# Reading an antibody interface on a bacterial nucleotidyltransferase domain

The target is a bacterial nucleotidyltransferase domain-containing protein, possibly just one domain of it. The site combines a helical stretch near its N-terminus with a strand and tail near its C-terminus.

Target sequence: MILKNLDPELINEIVQRLVNALKPEKIYLFGSHAYGQPNDDSDVDLLIVVEDTDIPNRKKADDGYHALSGLLLPAEIKVVKQAEFDKRSKWLNSIERVVSEKGKTLYVRYG

The binder is an antibody Fv, numbered sequentially along each chain rather than by an antibody scheme.

Starting design: VH: QVQLVQSGAEVKKPGSSVKVSCKASGYTFKYFDMNWVRQAPGQGLEWMGRVITFVLDTDYAEKFKKRVTITADKSTSTAYMELSSLRSEDTAVYYCARLNFYYLAFDYWGQGTLVTVSS VL: EIVLTQSPDFQSVTPKEKVTITCSANSAVEELYWYQQKPDQSPKLWVHGTSTLESGVPSRFSGSGSGTDFTLTINSLEAEDAATYYCHHNDDYPVTFGGGTKVEIK

Backbone model:
Amino acid sequence: MILKNLDPELINEIVQRLVNALKPEKIYLFGSHAYGQPNDDSDVDLLIVVEDTDIPNRKKADDGYHALSGLLLPAEIKVVKQAEFDKRSKWLNSIERVVSEKGKTLYVRYG
Amino acid sequence: QVQLVQSGAEVKKPGSSVKVSCKASGYTFKYFDMNWVRQAPGQGLEWMGRVITFVLDTDYAEKFKKRVTITADKSTSTAYMELSSLRSEDTAVYYCARLNFYYLAFDYWGQGTLVTVSS
Amino acid sequence: EIVLTQSPDFQSVTPKEKVTITCSANSAVEELYWYQQKPDQSPKLWVHGTSTLESGVPSRFSGSGSGTDFTLTINSLEAEDAATYYCHHNDDYPVTFGGGTKVEIK
């Protein structure tokens, strides 16, 4: 299935699945779906901020991809811990900075 | 087309409880959190809490935490808000509202349920 | 808790005149939302993402602002614009609304 525009059903399902799997602090949408001109081949680019833990970011990202299994979705997931996000968003050449400045917030944790 | 249809108006005595229903249609119920917002006569909007319909977990505003219970039934696509130990100050219109994560806003609202608390 | 303070509480405005509604937050918010409510009706999402008009909202409306200070403007008031307008945020919980601004036709 080719995704042309973000369907409200799809984006809300993605958020619910990721929240349930990762218990994130924040989820950002970035890339062409947030501030570009998406096309049928555009990935849904997600940056997920999680609580600081000893679990490696790559392991959390794998859990995120697993949570989205069965969706016909070209998605890219990057997981970053809160402390890393706060630090790297100050760097001139980081994705965390781009996301903090131009990303679209899809989820904020209650609390 | 998205619809949120609430139960009818109620008149209650102080100290009793009320349970308001909100039946959703036109979308996949478990993908959108259901929120409850009230409005006292001539007053503004006040968020009470939500149910996370995907997992049926809840979050409540501190003001209501001891008196409110929000639930949902996935099989009927219906959310409920129960407020106990009613006082005259609880006289209000109670709304359900659907959260859309793309906007991070309440994009559809129920018609409202007037709850009147009087002796 | 993020507190949203709207101003003015009420304004009565001659048709075709400009209406300006302000919403101030006690701490910075990323995006602000506006709802329109007519008497005996549910609120309607009117502006999302600070400045994006919902489908069907006339172009005489505009939203602007950032940080702690936001505005909703009606450039030329029409009779059907008489309503109460609420600002809203979702930056943290509890989510809160401004106190409302009632707009009437003079």

All structures and binding effects here are computed estimates, which only experiments could confirm.

In the starting model, the three heavy-chain CDR loops meet the target helix from Glu9 to Asn20. CDR-H3 and the light chain also reach the target's Lys104 to Tyr110 segment. Each step mutates the best design so far and is compared with it.

## CDR-H2 and CDR-H3 around the helix

Q: What happens when heavy T53R/Y102F are introduced together?

A: The modelled interface deteriorates sharply. Heavy Thr53 only grazes target Gln16, while heavy Tyr102 rests against target Lys104 and makes a backbone hydrogen bond to it. The variant cannot be placed reliably on the target. A long, charged arginine may be hard to accommodate, but neither mutation can be singled out.

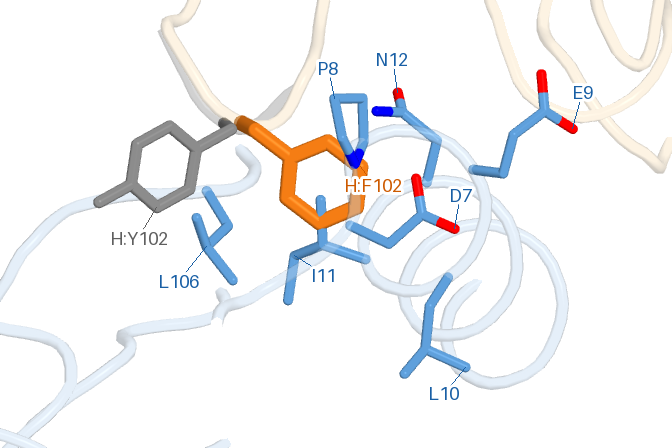
Heavy Y102F overlaid on the earlier pose, with the old side chain gray, the new one orange and target residues, including Pro8, Ile11 and Leu106, blue. Each close-up shows one of several predicted models, with close polar atoms joined by dashes; only those that persist from model to model count as bonds in the text.

Q: How does the design respond to the extra hydroxyl of heavy F54Y?

A: It ranks higher, and the mutation is kept. Tyrosine lies against target Gln16, Arg17 and Asn20, as phenylalanine does, and heavy Tyr102 gains contact with target Leu6. The hydroxyl may suit this polar patch, although no new hydrogen bond appears.

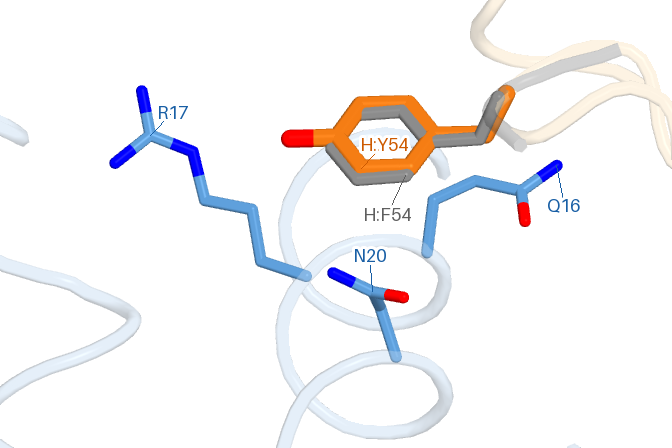
Heavy F54Y beside target Gln16, Arg17 and Asn20.

Q: What does the smaller, more polar ring of heavy F101H do?

A: The ranking hardly moves, so heavy Phe101 stays. Histidine retains the backbone hydrogen bond to target Asn12 and the packing with Asn12 and Val15. It gives up packing with target Gln16, Leu106 and Tyr107, but a new hydrogen bond to the Leu106 backbone may compensate.

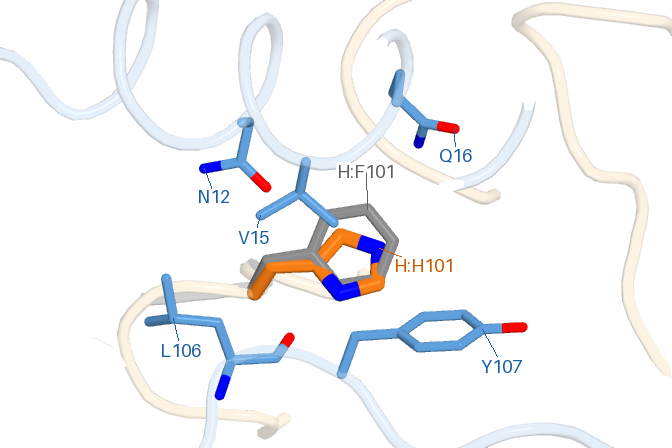
Heavy F101H among target Asn12, Val15, Gln16, Leu106 and Tyr107.

Q: What follows when heavy Y102L replaces a ring with a branched side chain?

A: A predicted gain follows, and leucine is carried forward. Tyrosine contacts target Leu6, Ile11 and Lys104. Leucine lets go of Lys104, backbone hydrogen bond included, and settles among target Leu6, Pro8 and Ile11. A compact hydrocarbon side chain plausibly fits this nonpolar cluster better.

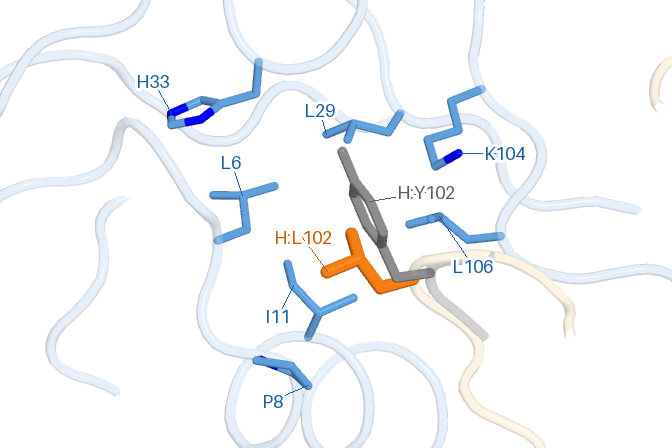
Heavy Y102L with target residues including Leu6, Pro8, Ile11 and Lys104.

## CDR-L1, CDR-H1 and the tip of CDR-H3

Q: What is the effect of removing a side chain with light E30G?

A: The calculation is about neutral, and glutamate stays. Light Glu30 forms a salt bridge with target Lys26 and a hydrogen bond with Thr105, whereas glycine holds no lasting contact. Those bonds may bring little net benefit, since a charged group must shed water to make them.

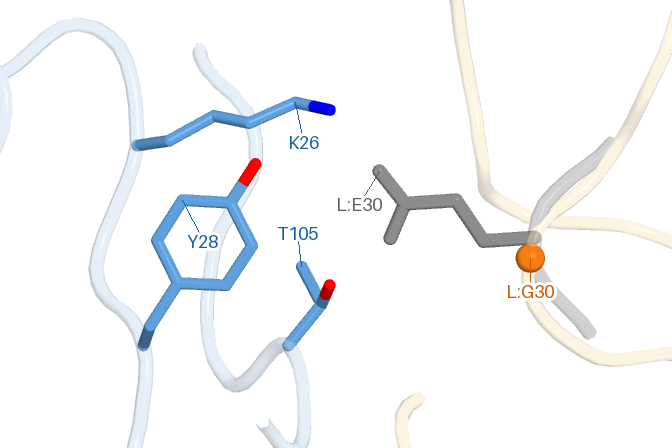
Light E30G near target Lys26, Tyr28 and Thr105.

Q: How does heavy Y27K fare, placing a positive charge near target Glu9?

A: It is strongly disfavored by the calculation. Tyrosine only brushes Glu9, and lysine finds no stable partner. Heavy Thr28 loses its backbone hydrogen bond to Glu9, and heavy Phe32 leaves target Glu9 and Asn12, while new contacts gather around target Gln16. This suggests that the tyrosine supports the shape of CDR-H1.

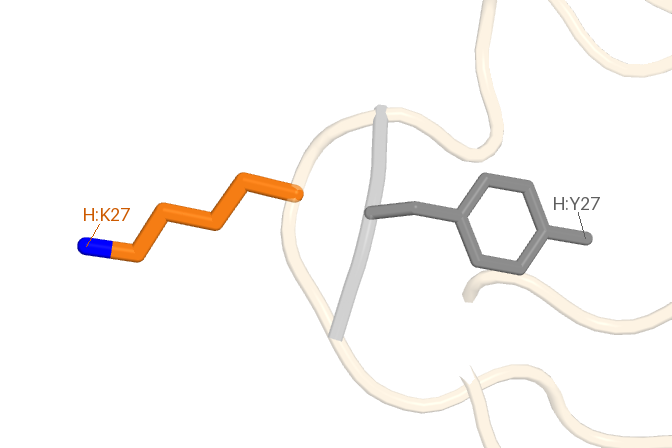
Heavy Y27K, with the old binder overlaid on the new pose and no target residue close enough to draw.

Q: And what does a lysine do in CDR-H3, as heavy L102K?

A: It brings a large predicted loss. Lysine still touches target Leu6, Pro8 and Ile11, and even adds a hydrogen bond to the Leu6 backbone, so the contacts alone do not explain the result. The likely cost is a charge held in nonpolar surroundings.

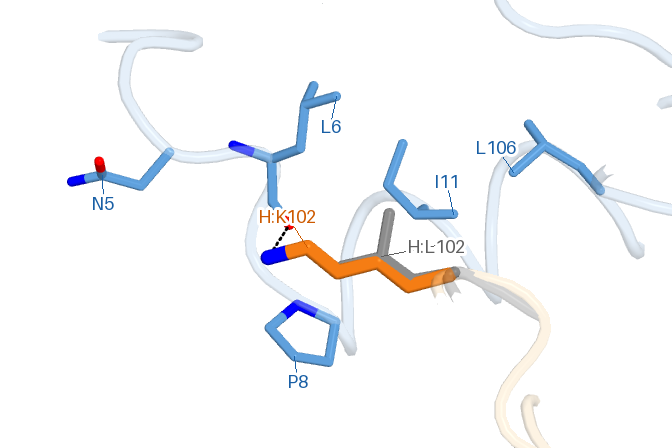
Heavy L102K with target residues including Leu6, Pro8 and Ile11.

Q: What comes of changing both chains with heavy Y31F/light E30K?

A: The modelled interface improves, and both mutations join the best design so far. Heavy Phe31 loses tyrosine's hydrogen bond to target Glu13, but keeps the packing with Asn12 and Glu13 and the backbone hydrogen bond to Gln16. Light Lys30 trades glutamate's links to target Lys26 and Thr105 for packing against Tyr28 and hydrogen bonds to the backbone of Ser100 and Gly103. A long side chain ending in an amine suits such partners, but this step cannot apportion the credit.

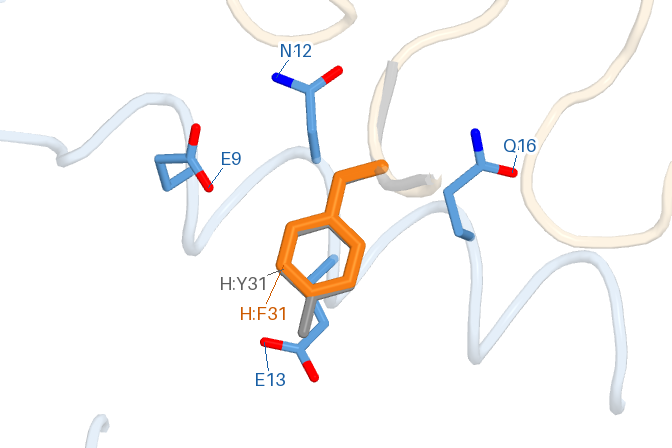
Heavy Y31F beside target Glu9, Asn12, Glu13 and Gln16.

Q: Arginine has a flat, charged end group; where does heavy Y27R rank?

A: Far lower. Tyrosine's marginal contact with target Glu9 disappears, heavy Thr28 stops hydrogen bonding to Glu9, and heavy Phe32 no longer lies against it. Contacts again shift toward target Gln16. The resemblance to the lysine variant strengthens the inference that heavy Tyr27 positions the loop.

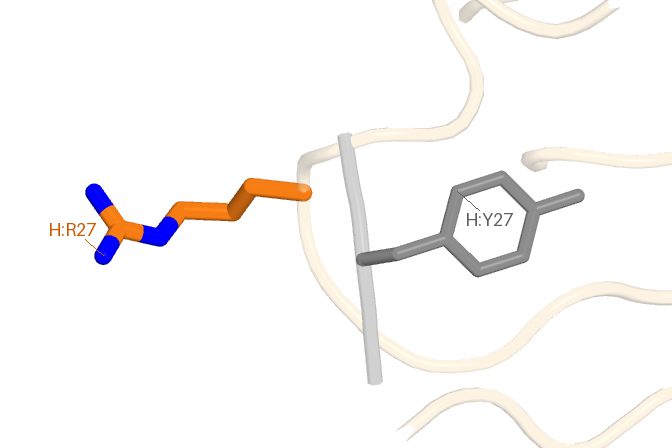
Heavy Y27R, with the old binder superimposed on the new pose and no target residue near enough to show.

## The rings flanking target Gln16

Q: What happens when two rings change in heavy Y54H/F101Y?

A: The pair is disfavored by the calculation. Heavy Tyr101 reproduces phenylalanine's contacts, while heavy His54 loses target Arg17 and adds a backbone hydrogen bond to Gln16. Among the shifts elsewhere, heavy Asp57 gains a salt bridge to target Lys23, and heavy Tyr60 loses its backbone hydrogen bond to target Tyr110. Either mutation could be responsible.

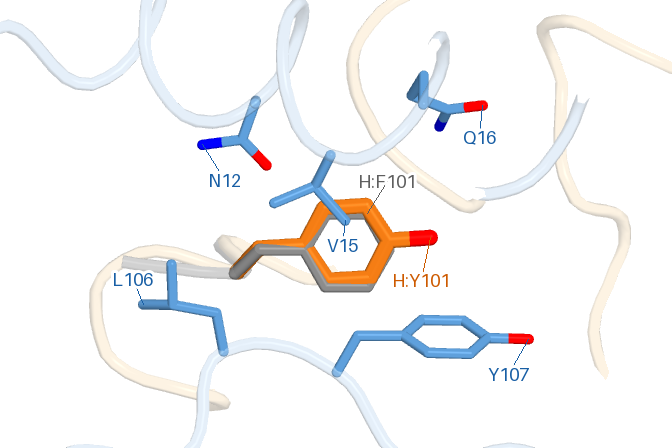
Heavy F101Y among target Asn12, Val15, Gln16, Leu106 and Tyr107.

Q: What does heavy Y54H do alone?

A: It too ranks lower. Histidine keeps tyrosine's packing with target Gln16 and Asn20 but misses Arg17, suggesting that the larger ring's reach matters. This could account for the preceding loss, leaving the effect of heavy F101Y unresolved.

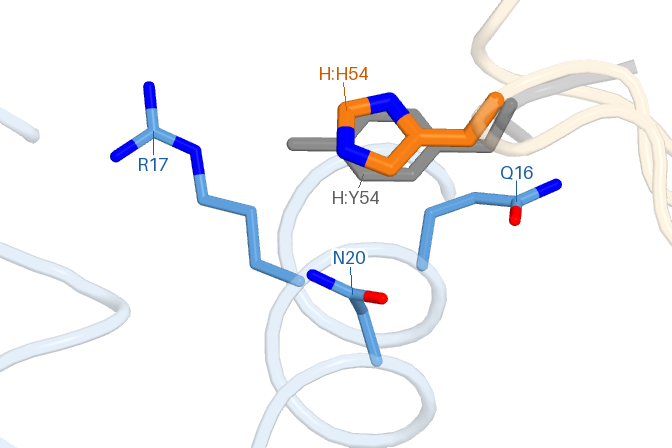
Heavy Y54H beside target Gln16, Arg17 and Asn20.

## The rim and center of the helix contact

Q: How much does the methyl group removed by heavy T28S matter?

A: There is no clear predicted change, and threonine remains. Serine makes the same backbone and side-chain hydrogen bonds to target Glu9, so the methyl appears dispensable.

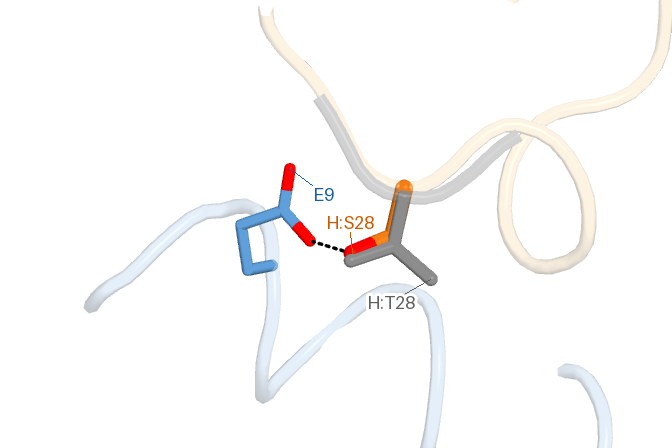
Heavy T28S next to target Glu9.

Q: What if heavy F101T swaps a ring for a short polar side chain?

A: The modelled interface deteriorates. Threonine keeps contact with target Asn12 and Val15 and adds a hydrogen bond to Asn12, but loses Gln16, Leu106 and Tyr107. Phenylalanine, histidine and tyrosine all reach from the target's helix to its strand, and threonine probably suffers for failing to bridge them.

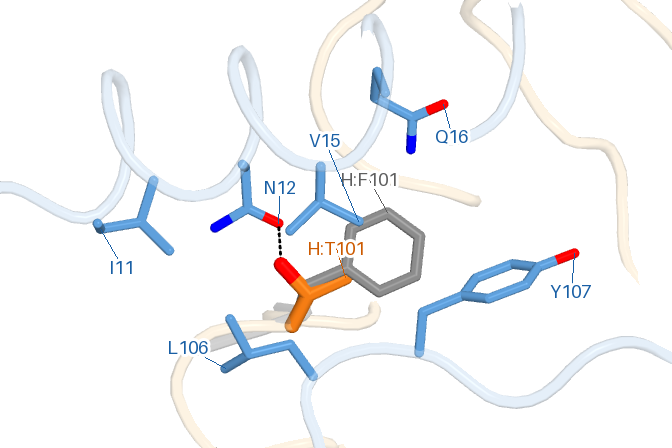
Heavy F101T with target residues including Asn12, Val15, Leu106 and Tyr107.

Q: How is a negative charge received in CDR-H2, with heavy L56D?

A: The design ranks about level, so leucine stays. Neither side chain has a persistent contact with the target, which may be why so different a chemistry matters so little.

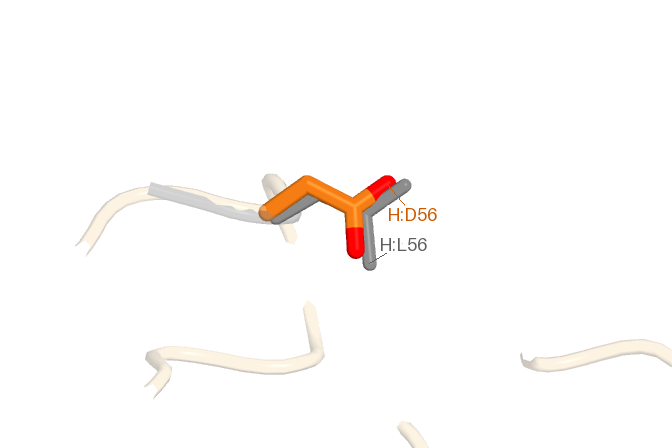
Heavy L56D, with no target residue close enough to draw.

Q: What about taking a charge out of CDR-H1 with heavy K30I?

A: The calculation shows no real preference, and lysine is retained. Both residues merely skim target Gln16. Heavy Phe31 picks up contact with target Glu9, without evident benefit.

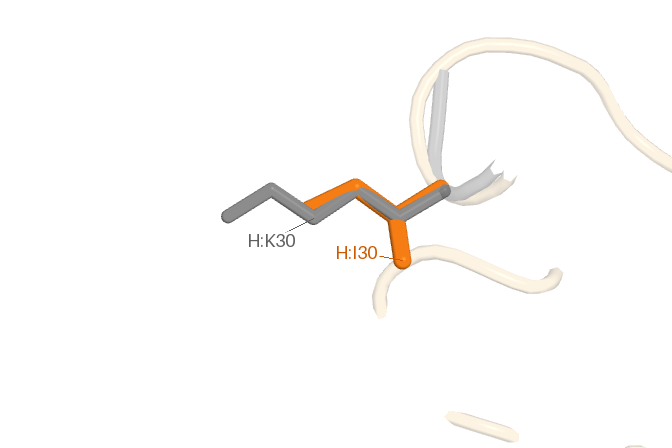
Heavy K30I, with no target residue near enough to show.

Q: What does a hydroxyl do when added by heavy F32Y?

A: It leaves the ranking essentially unchanged, and phenylalanine stays. Heavy Phe32 lies against target Pro8, Glu9 and Asn12. Tyrosine loses Pro8 but hydrogen bonds to the backbone and side chain of Glu9, perhaps a roughly even trade.

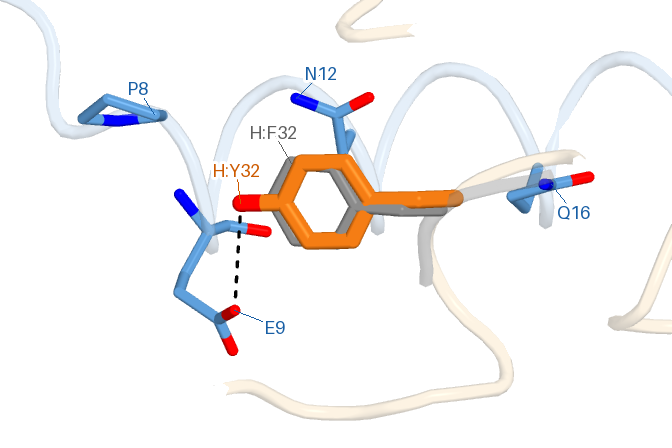
Heavy F32Y beside target Pro8, Glu9, Asn12 and Gln16.

Q: And if the same position becomes small and branched, as in heavy F32V?

A: The predicted loss is large. The variant has no dependable placement, so its contacts cannot be read. Valine is presumably too short to replace the ring's packing across target Pro8, Glu9 and Asn12.

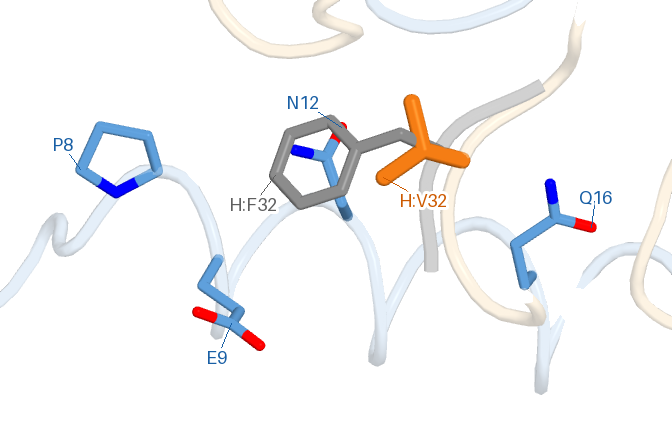
Heavy F32V with target Pro8, Glu9, Asn12 and Gln16.

## The target's C-terminal strand

Q: What results from heavy L104F/light D91G?

A: The pair ranks about the same and is not adopted. Heavy Leu104 touches target Thr105, whereas phenylalanine extends along Thr105 to Val108. Light residue 91 only grazes target Val108 in either form. Light Lys30 also gains packing with target Ser100, and light Glu31 gains hydrogen bonds to target Thr105. The contacts do not explain why this broader footprint brings no predicted gain.

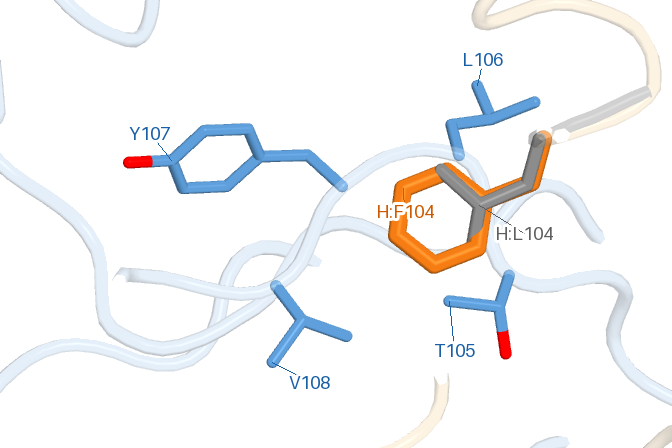
Heavy L104F along target Thr105, Leu106, Tyr107 and Val108.

## The whole interface

The best design overall carries heavy Y31F/F54Y/Y102L and light E30K. It ranks far higher than the starting design, and its interface is predicted with confidence.

Final design: VH: QVQLVQSGAEVKKPGSSVKVSCKASGYTFKFFDMNWVRQAPGQGLEWMGRVITYVLDTDYAEKFKKRVTITADKSTSTAYMELSSLRSEDTAVYYCARLNFLYLAFDYWGQGTLVTVSS VL: EIVLTQSPDFQSVTPKEKVTITCSANSAVKELYWYQQKPDQSPKLWVHGTSTLESGVPSRFSGSGSGTDFTLTINSLEAEDAATYYCHHNDDYPVTFGGGTKVEIK

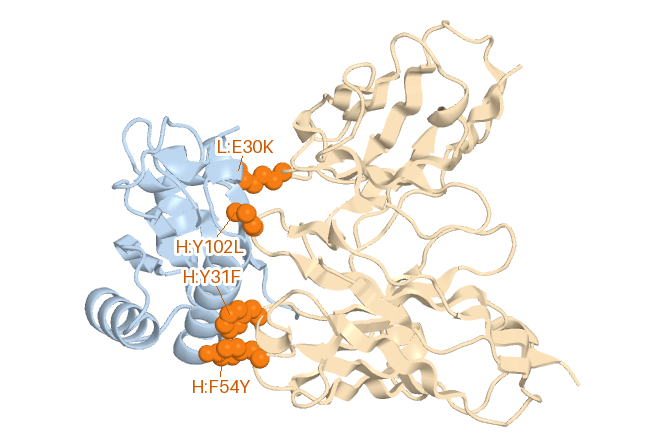
The final complex, with the target pale blue, the binder pale orange and side chains that differ from the start as orange spheres.

Along the target helix, the predictions favor aromatic side chains. Heavy position 32 takes phenylalanine or tyrosine against target Glu9 and Asn12, and heavy position 54 does best with tyrosine across target Gln16, Arg17 and Asn20. Heavy position 101 calls for a ring that spans helix and strand, as phenylalanine and histidine do. Beside it, heavy position 102 prefers leucine against target Leu6, Pro8 and Ile11. Heavy Phe31 and light Lys30 are favored as a pair, with their separate contributions unknown.

The predictions argue against lysine at heavy 102, valine at heavy 32, threonine at heavy 101 and histidine at heavy 54. They also favor keeping heavy Tyr27 over a positively charged replacement: it scarcely meets the target, yet seems to hold in place the neighbors that do.